# Editing a minibinder against a Brevundimonas acyl-CoA transferase

The target is an acyl-CoA transferase from Brevundimonas, possibly a single domain of it. Its binding site is a short strand and the loops on either side.

Target sequence: MTLHRHAVADALEALLKRVFPNAEVKRDAEAPSRPPAGGLVILRDSDPGEPEVTLSPLSYSYNHAFGVEIVSPSATGSHGLGDMLAELGEVIEGARDLGGLTEWLEATAPDLDDLAAAGAPSVATAMFDLIATYTIPSPLH

Starting minibinder, 67 residues: SNEIILHGRWSPRRDGDRWVVSLDNGIELIVPDDVTARLTPDNEVRVPVDDSRPVTVDGPRGRHIIN

The two are predicted to dock like this:
């Protein structure tokens, strides 16, 4: 028996792996000091927050934010950080229901940064949330 | 149709065939099972109203019916 929030997290990880097949995709991890050459994606769970409760019938609706950190590939090619974000955005537009697990899936605007690593070219990173909206009959569903 | 909005920390409980929503200001809202109420994390109780489905509010000034 899998909690609904865990099914959502699993589906988000699978979506990220599908969109970024050359990147290392991790869950709830610290960023390594040396990111992989093909790129890095970290998906972090967080507190789903307080629900909106509906009566008749009883249901609980959450806007559950999952943190995403993307580190661009070190090599040149057709995929830079901007291309990665644009491709993810297109996939989300086609997957708002996350295979039936959510009522809506949305990304927040990313915080973009160039990491000034000593002795290395800048490494582009993006940090944003994926917000999954779902309704369940109880908090422990 | 319209919606009433009550502000306060809400606490729902089942009472027989209906929901009762208590607010921290002493108001109790009686919600029939055919009325869908929304209880929000920012301390609002939102209830649809129309003439066919009145909502009862019990407060310090007595019982009221809202359409």
């Amino acid at each position: 028996m899998t909690l609904h929030r865990h099914a959502v997290a699993d589906a988000l990880e699978a979506l990220l792996k599908r969109v970024f097949p050359n990147a290392e995709v991790k869950r709830d991890a610290e960023a390594p000091s040396r990111p992989p050459a093909g790129g890095l994606v970290i998906l972090r769970d967080s507190d789903p927050g307080e629900p909106e409760v509906t009566l008749s019938p009883l249901s609980y609706s959450y806007n559950h934010a999952f943190g995403v950190e993307i580190v661009s590939p070190s090599a040149t090619g057709s995929h830079g950080l901007g291309d990665m974000l644009a491709e993810l955005g297109e996939v989300i537009e086609g997957a708002r229901d996350l295979g039936g697990l959510t009522e809506w899936l949305e990304a927040t605007a990313p915080d973009l940064d160039d990491l000034a690593a000593a002795g290395a070219p800048s490494v582009a990173t993006a940090m944003f949330d994926l917000i999954a909206t779902y309704t369940i009959p109880s908090p422990l569903h | 149709s319209n919606e009433i909005i009550l502000h306060g920390r809400w606490s729902p409980r089942r009472d027989g065939d209906r929901w009762v929503v208590s607010l921290d200001n002493g108001i109790e809202l009686i919600v029939p099972d055919d009325v869908t109420a929304r209880l929000t994390p920012d301390n609002e109780v939102r209830v649809p109203v129309d003439d066919s489905r009145p909502v009862t509010v019990d407060g310090p000034r007595g019982r009221h019916i809202i359409n």

The target's strand comprises Glu52, Val53, Thr54 and Leu55, with Glu50 and Pro51 before it and Ser56 and Leu58 after. Binder residues 37 to 40 form the pairing strand alongside it.

All structures here are computed, and every binding outcome is inferred from them rather than measured. Each trial edits the binder and is compared with the baseline, the best design so far.

## The pairing strand and the surrounding sheet

Trial 1. What does tyrosine in place of Leu39 do? The leucine shares a backbone hydrogen bond with target Val53 and rests against Val53 and Leu55.

Result: The edit is predicted to impair binding. The backbone bond survives, but the side-chain packing goes, and binder Thr40 and Pro41 leave target Glu52. Although binder Trp10 gains contact with Leu55, the polar-tipped ring probably fits this hydrophobic spot poorly.

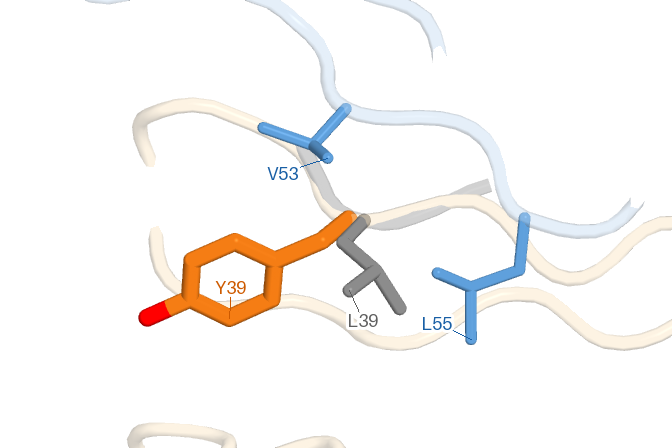
Tyrosine in place of Leu39 near target Val53 and Leu55, with the old side chain gray, the new one orange and target residues blue. These views use one predicted model apiece and draw its polar contacts as dashes; only those that persist from model to model count as bonds in the text.

Trial 2. How does the binder fare with leucine in place of Trp19 and asparagine in place of Val35? Trp19 covers target Leu55 and Leu58, while Val35 grazes Leu55 and Ser56.

Result: The pair badly underperforms in silico, giving no reliable binding arrangement. Reduced hydrophobic cover is a plausible cause, but the edits cannot be separated.

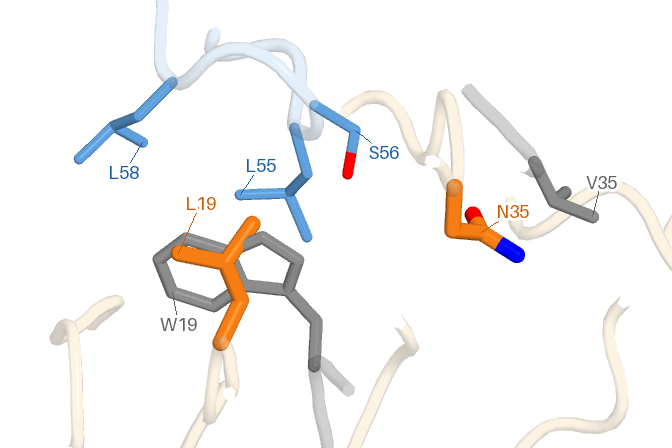
Leucine in place of Trp19 and asparagine in place of Val35, with target Leu55, Ser56 and Leu58.

Trial 3. What about valine in place of Ile66, a strand residue with no consistent target contact?

Result: The edit is predicted to be tolerated, with little change, and is not kept. Valine also stays clear of the target and probably suits the strand equally well.

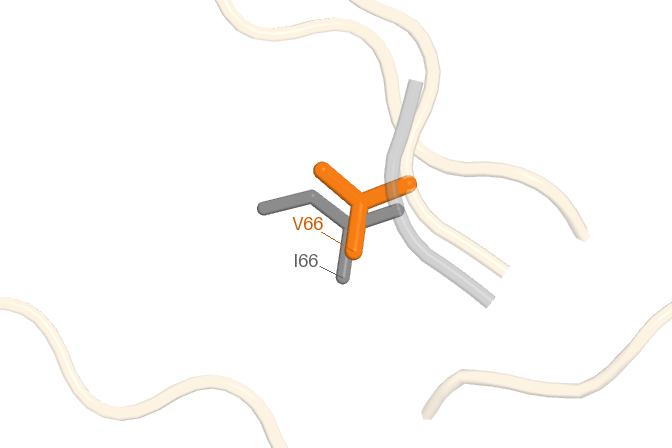
Valine in place of Ile66, with no target residue close enough to draw.

Trial 4. What follows from leucine in place of Arg38, which lies against target Glu52 and forms a salt bridge with it?

Result: This is predicted to diminish binding. Leucine still touches Glu52 but cannot pair with its charge, which likely matters. Binder Asp33 also loses its bond to target Ser56, and Thr40 its contact with Glu52.

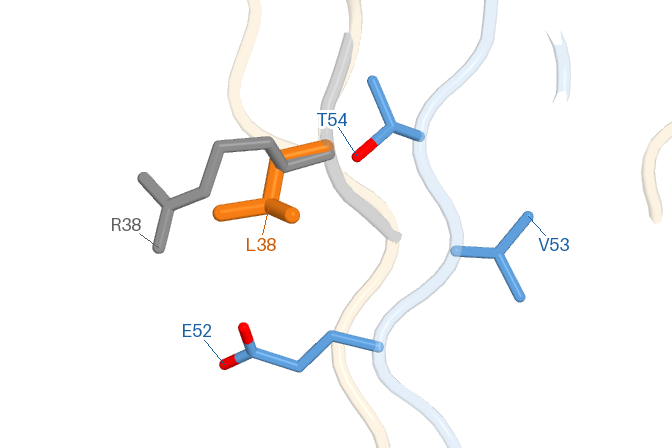
Leucine in place of Arg38, beside target Glu52, Val53 and Thr54.

Trial 5. What happens with lysine in place of Asp33 and glutamate in place of Arg38? The Asp33 backbone hydrogen-bonds to target Ser56, and Arg38 pairs with target Glu52.

Result: These charge reversals are predicted to be severely damaging, and the binder cannot be placed with confidence. Glu38 may repel Glu52, though Lys33 could contribute too.

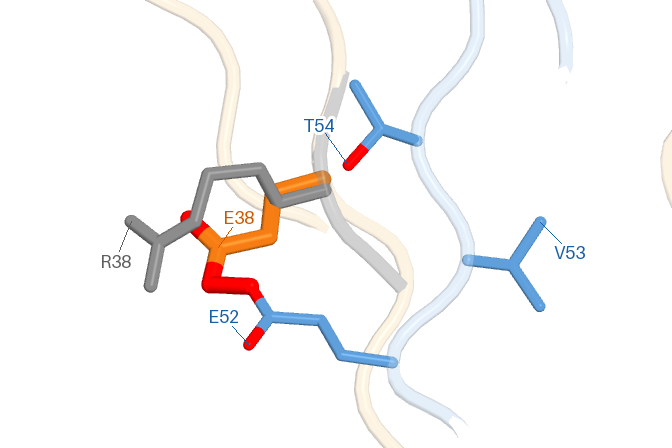
Glutamate in place of Arg38, with target Glu52, Val53 and Thr54.

Trial 6. What is the effect of asparagine in place of Trp19, the ring over target Leu55 and Leu58?

Result: The variant underperforms heavily in silico and yields no dependable complex. A small polar side chain presumably cannot bury those leucines, and may also weaken the binder's own fold.

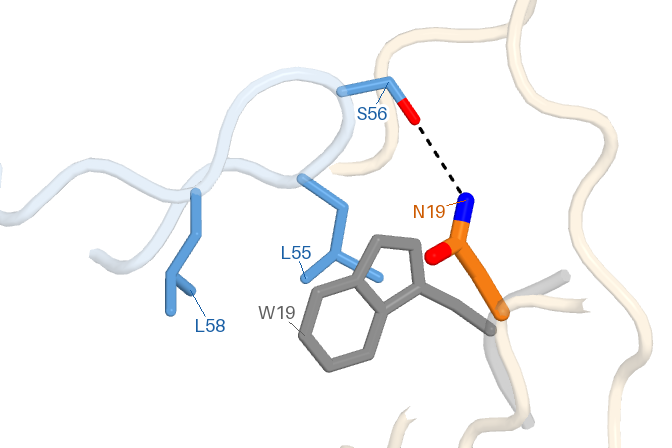
Asparagine in place of Trp19, near target Leu55, Ser56 and Leu58.

Trial 7. How about glutamate in place of Asp33 with valine in place of Leu39? Asp33 bonds to target Ser56, and Leu39 meets target Val53 and Leu55.

Result: Though chemically conservative, the pair is predicted to impair binding greatly, leaving the binder's position uncertain. Valine may be too short to reach its partners, but its share is unknown.

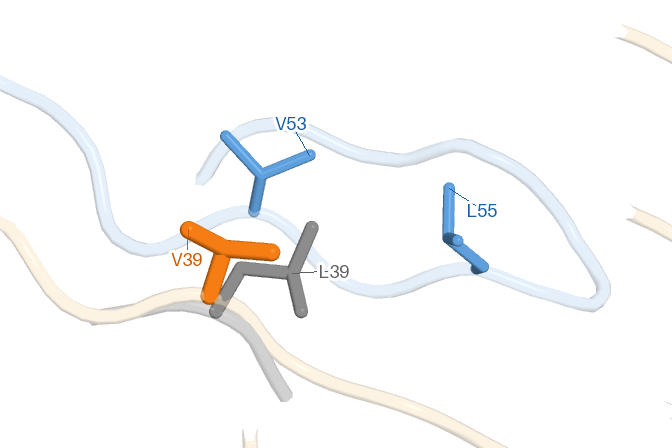
Valine in place of Leu39, with target Val53 and Leu55.

Trial 8. What does glutamine in place of Leu39 do between target Val53 and Leu55?

Result: It is predicted to be highly damaging. The backbone bond stays, but packing against both residues vanishes. Binder Thr36 loses its bond to target Ser56, and Arg38 and Thr40 no longer nestle against target Glu52. New bonds from binder Trp19 and Asp33 to Ser56, and a Trp10 contact with Leu55, do not compensate. A polar amide seems ill suited to this greasy patch.

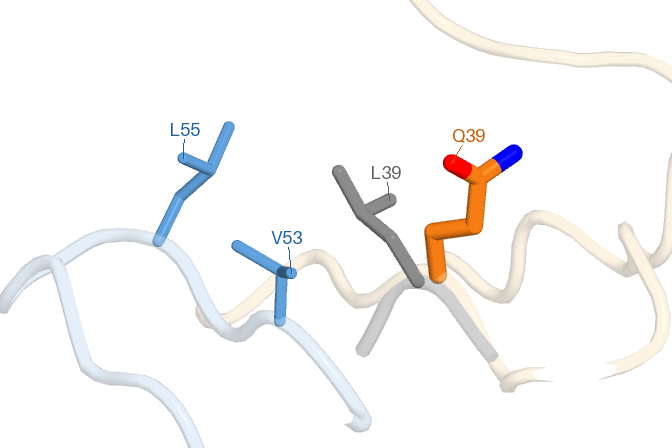
Glutamine in place of Leu39, with target Val53 and Leu55.

## Around target Leu55 and Ser56

Trial 9. What comes of valine in place of Trp19 and tryptophan in place of Thr36? Trp19 covers target Leu55 and Leu58, and Thr36 hydrogen-bonds to the backbone of target Ser56.

Result: Together they are predicted to diminish binding sharply, and no trustworthy arrangement emerges. Lost cover, a lost hydroxyl or crowding by the new ring could each be responsible.

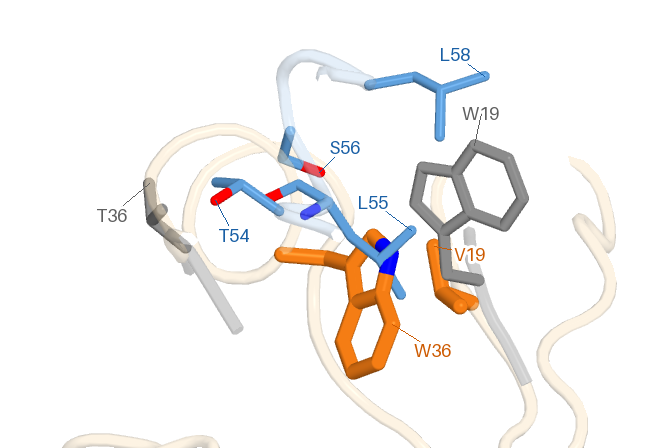
Valine in place of Trp19 and tryptophan in place of Thr36, overlaid on the baseline's pose with target Thr54, Leu55, Ser56 and Leu58.

Trial 10. What about leucine in place of Pro32, a loop residue that only brushes target Ser56?

Result: The variant underperforms in silico. Leucine makes the same faint contact, and binder Val35 gains a backbone bond to Ser56. However, Asp33 and Thr36 lose theirs with that serine, and binder Pro12 leaves target Leu55. Proline's rigidity probably shapes the loop.

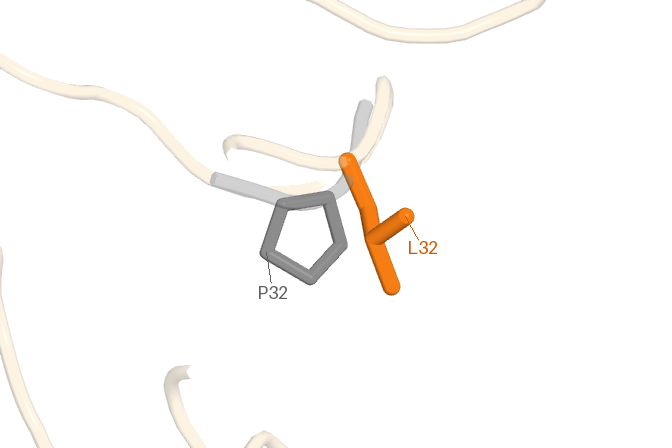
Leucine in place of Pro32, with no target residue close enough to draw.

Trial 11. What happens with proline in place of Ala37, which shares a backbone hydrogen bond with target Leu55?

Result: This is predicted to be damaging. Proline merely skims target Val53, Thr54 and Leu55. The backbone bond disappears, as do the bonds from binder Asp33 and Thr36 to target Ser56. Lacking an amide hydrogen, proline likely interrupts strand pairing.

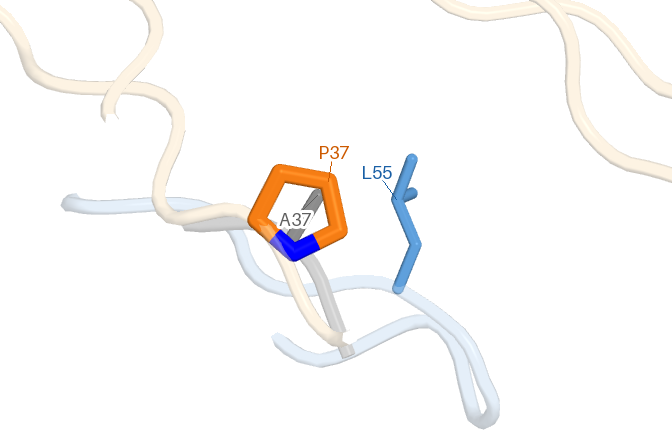
Proline in place of Ala37, beside target Leu55.

Trial 12. How do lysine in place of Ala37 and methionine in place of Leu39 fare? The original residues bond to the backbones of target Leu55 and Val53 respectively, and Leu39's side chain touches both.

Result: The combination underperforms by a wide margin in silico, with no confidently modelled complex. Lysine may bring unwelcome bulk and charge, but this trial cannot apportion the effect.

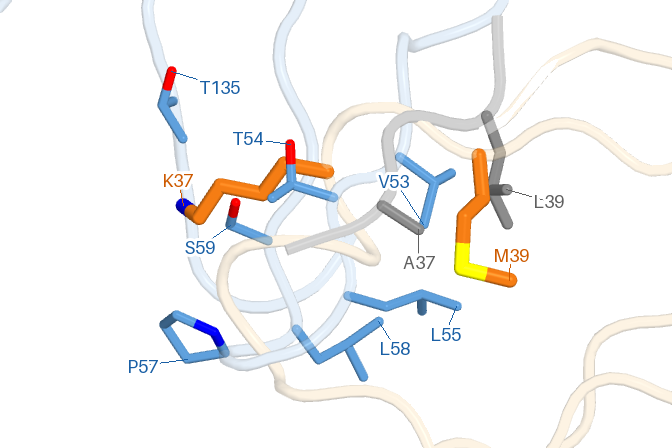
Lysine in place of Ala37 and methionine in place of Leu39, overlaid on the baseline's pose with nearby target residues including Val53, Leu55 and Leu58.

Trial 13. What follows from aspartate in place of Ala37, the backbone partner of target Leu55?

Result: The edit is predicted to impair binding severely, and the binder finds no convincing position. Aspartate favors strands poorly, and its charge would probably be costly to bury beside Leu55.

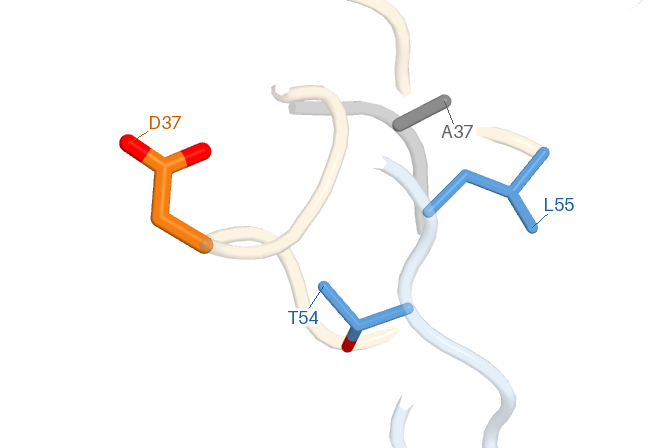
Aspartate in place of Ala37, overlaid on the baseline's pose with target Thr54 and Leu55.

Trial 14. What about phenylalanine in place of Val35 and lysine in place of Arg38? Val35 lightly touches target Leu55 and Ser56, while Arg38 forms the salt bridge with target Glu52.

Result: The pair is predicted to diminish binding. Phenylalanine adds no firm contact, and lysine touches Glu52 without a salt bridge. Binder Pro12 leaves Leu55, and Asp33 and Thr36 lose their Ser56 bonds. Positive charge alone may not replace arginine's reach, though either edit could be responsible.

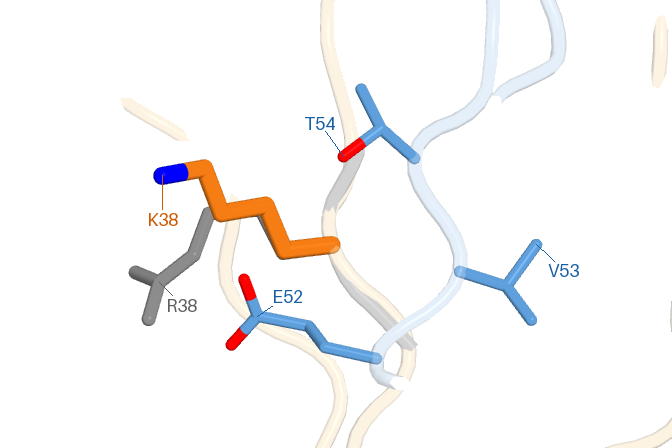
Lysine in place of Arg38, with target Glu52, Val53 and Thr54.

## The binder's loops and strands

Trial 15. What does proline in place of Asp51 do? This binder loop residue has no regular contact with the target.

Result: The edit is predicted to boost binding, and the variant becomes the baseline. Proline does not engage the target either, so contacts offer no explanation. It may stiffen the loop or remove a charge unhelpful near an acidic site.

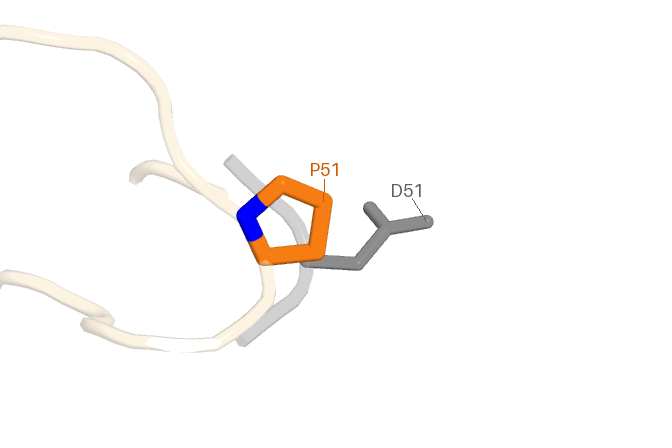
Proline in place of binder Asp51, with no target residue close enough to draw.

Trial 16. What is the effect of glutamate in place of Asp33, whose backbone bonds to target Ser56?

Result: The variant underperforms the new baseline in silico. The bond persists, so the contacts do not reveal why. Shorter aspartate may suit the loop better.

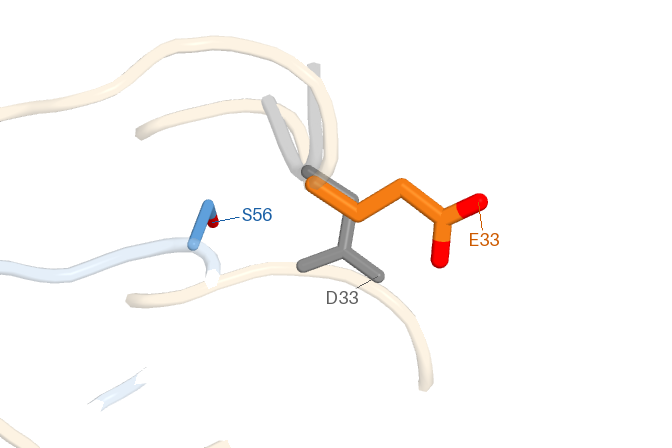
Glutamate in place of Asp33, beside target Ser56.

Trial 17. How about threonine in place of Asp34 and serine in place of Gly59? Neither binder position, one in a loop and one in a strand, touches the target consistently.

Result: The pair outperforms the baseline in silico, and both edits are carried forward. Neither new residue makes a lasting contact. Less negative charge or a steadier strand might help, but neither edit can be credited alone.

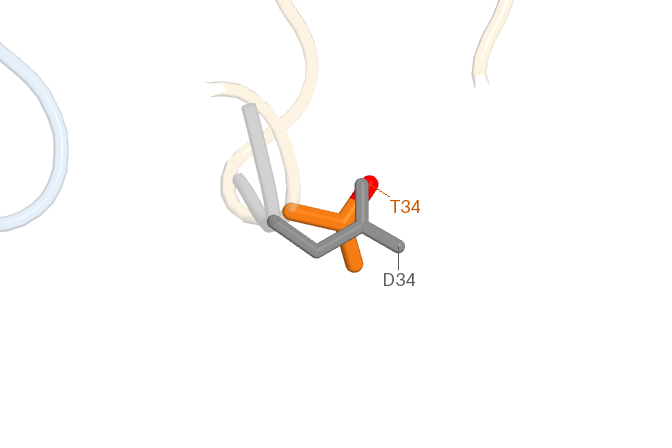
Threonine in place of Asp34, with no target residue close enough to draw.

Trial 18. What does methionine in place of Leu39 do on its own, against target Val53 and Leu55?

Result: It is predicted to impair binding, although the backbone bond and both packing contacts remain. The contacts leave this unexplained, but branched leucine may fit more snugly than flexible methionine.

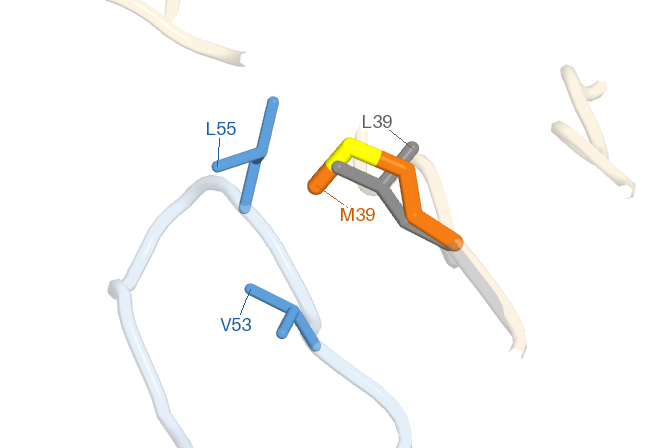
Methionine in place of Leu39, with target Val53 and Leu55.

Trial 19. What happens with tyrosine in place of Asp33 and leucine in place of Ala37? In this baseline, Asp33 bonds to target Ser56 through both backbone and side chain, and Ala37 pairs with target Leu55.

Result: The edits are predicted to be strongly damaging. Leucine keeps the backbone bond and adds packing against Leu55, and binder Trp19 gains a bond to Ser56, but tyrosine only grazes that serine. Losing Asp33's bonds may outweigh the gains, though crowding by leucine cannot be excluded.

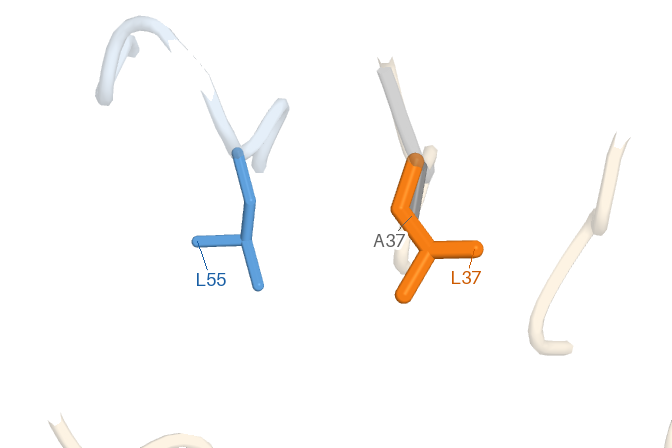
Leucine in place of Ala37, beside target Leu55.

## What the target asks of a binder

The best design overall comes from trial 17, with threonine in place of Asp34, proline in place of Asp51 and serine in place of Gly59. It outperforms the start in silico and has a confidently predicted interface.

Final sequence: SNEIILHGRWSPRRDGDRWVVSLDNGIELIVPDTVTARLTPDNEVRVPVDPSRPVTVDSPRGRHIIN

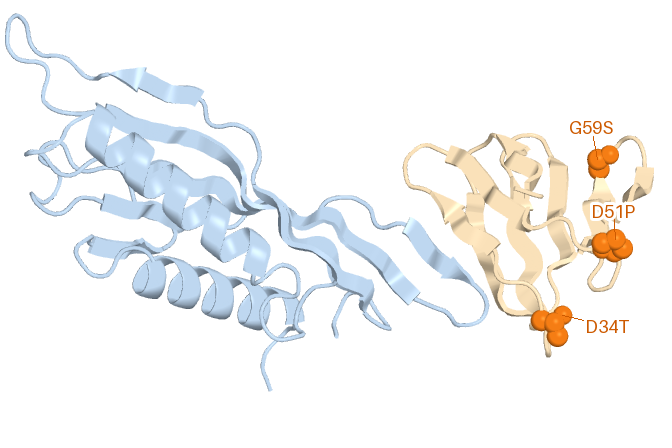
The final complex, with the target pale blue, the binder pale orange and side chains that differ from the start as orange spheres.

The predictions favor a binder strand paired with target Val53 and Leu55, with small, uncharged alanine at binder position 37 and leucine at 39. They favor a large aromatic, Trp19, over target Leu55 and Leu58, and Arg38 opposite target Glu52. Binder Asp33 and Thr36 hydrogen-bond to target Ser56 from a loop that Pro32 appears to shape. Binder Trp10, Pro12, Thr40 and Pro41 complete the modelled interface but are untested.

The predictions argue against polar side chains at binder positions 19 and 39, proline or aspartate at 37, and giving up the salt bridge. Even glutamate at 33 or methionine at 39 carries a predicted cost. They favor preserving this contact surface and editing outside it, where both predicted gains involve removing an aspartate.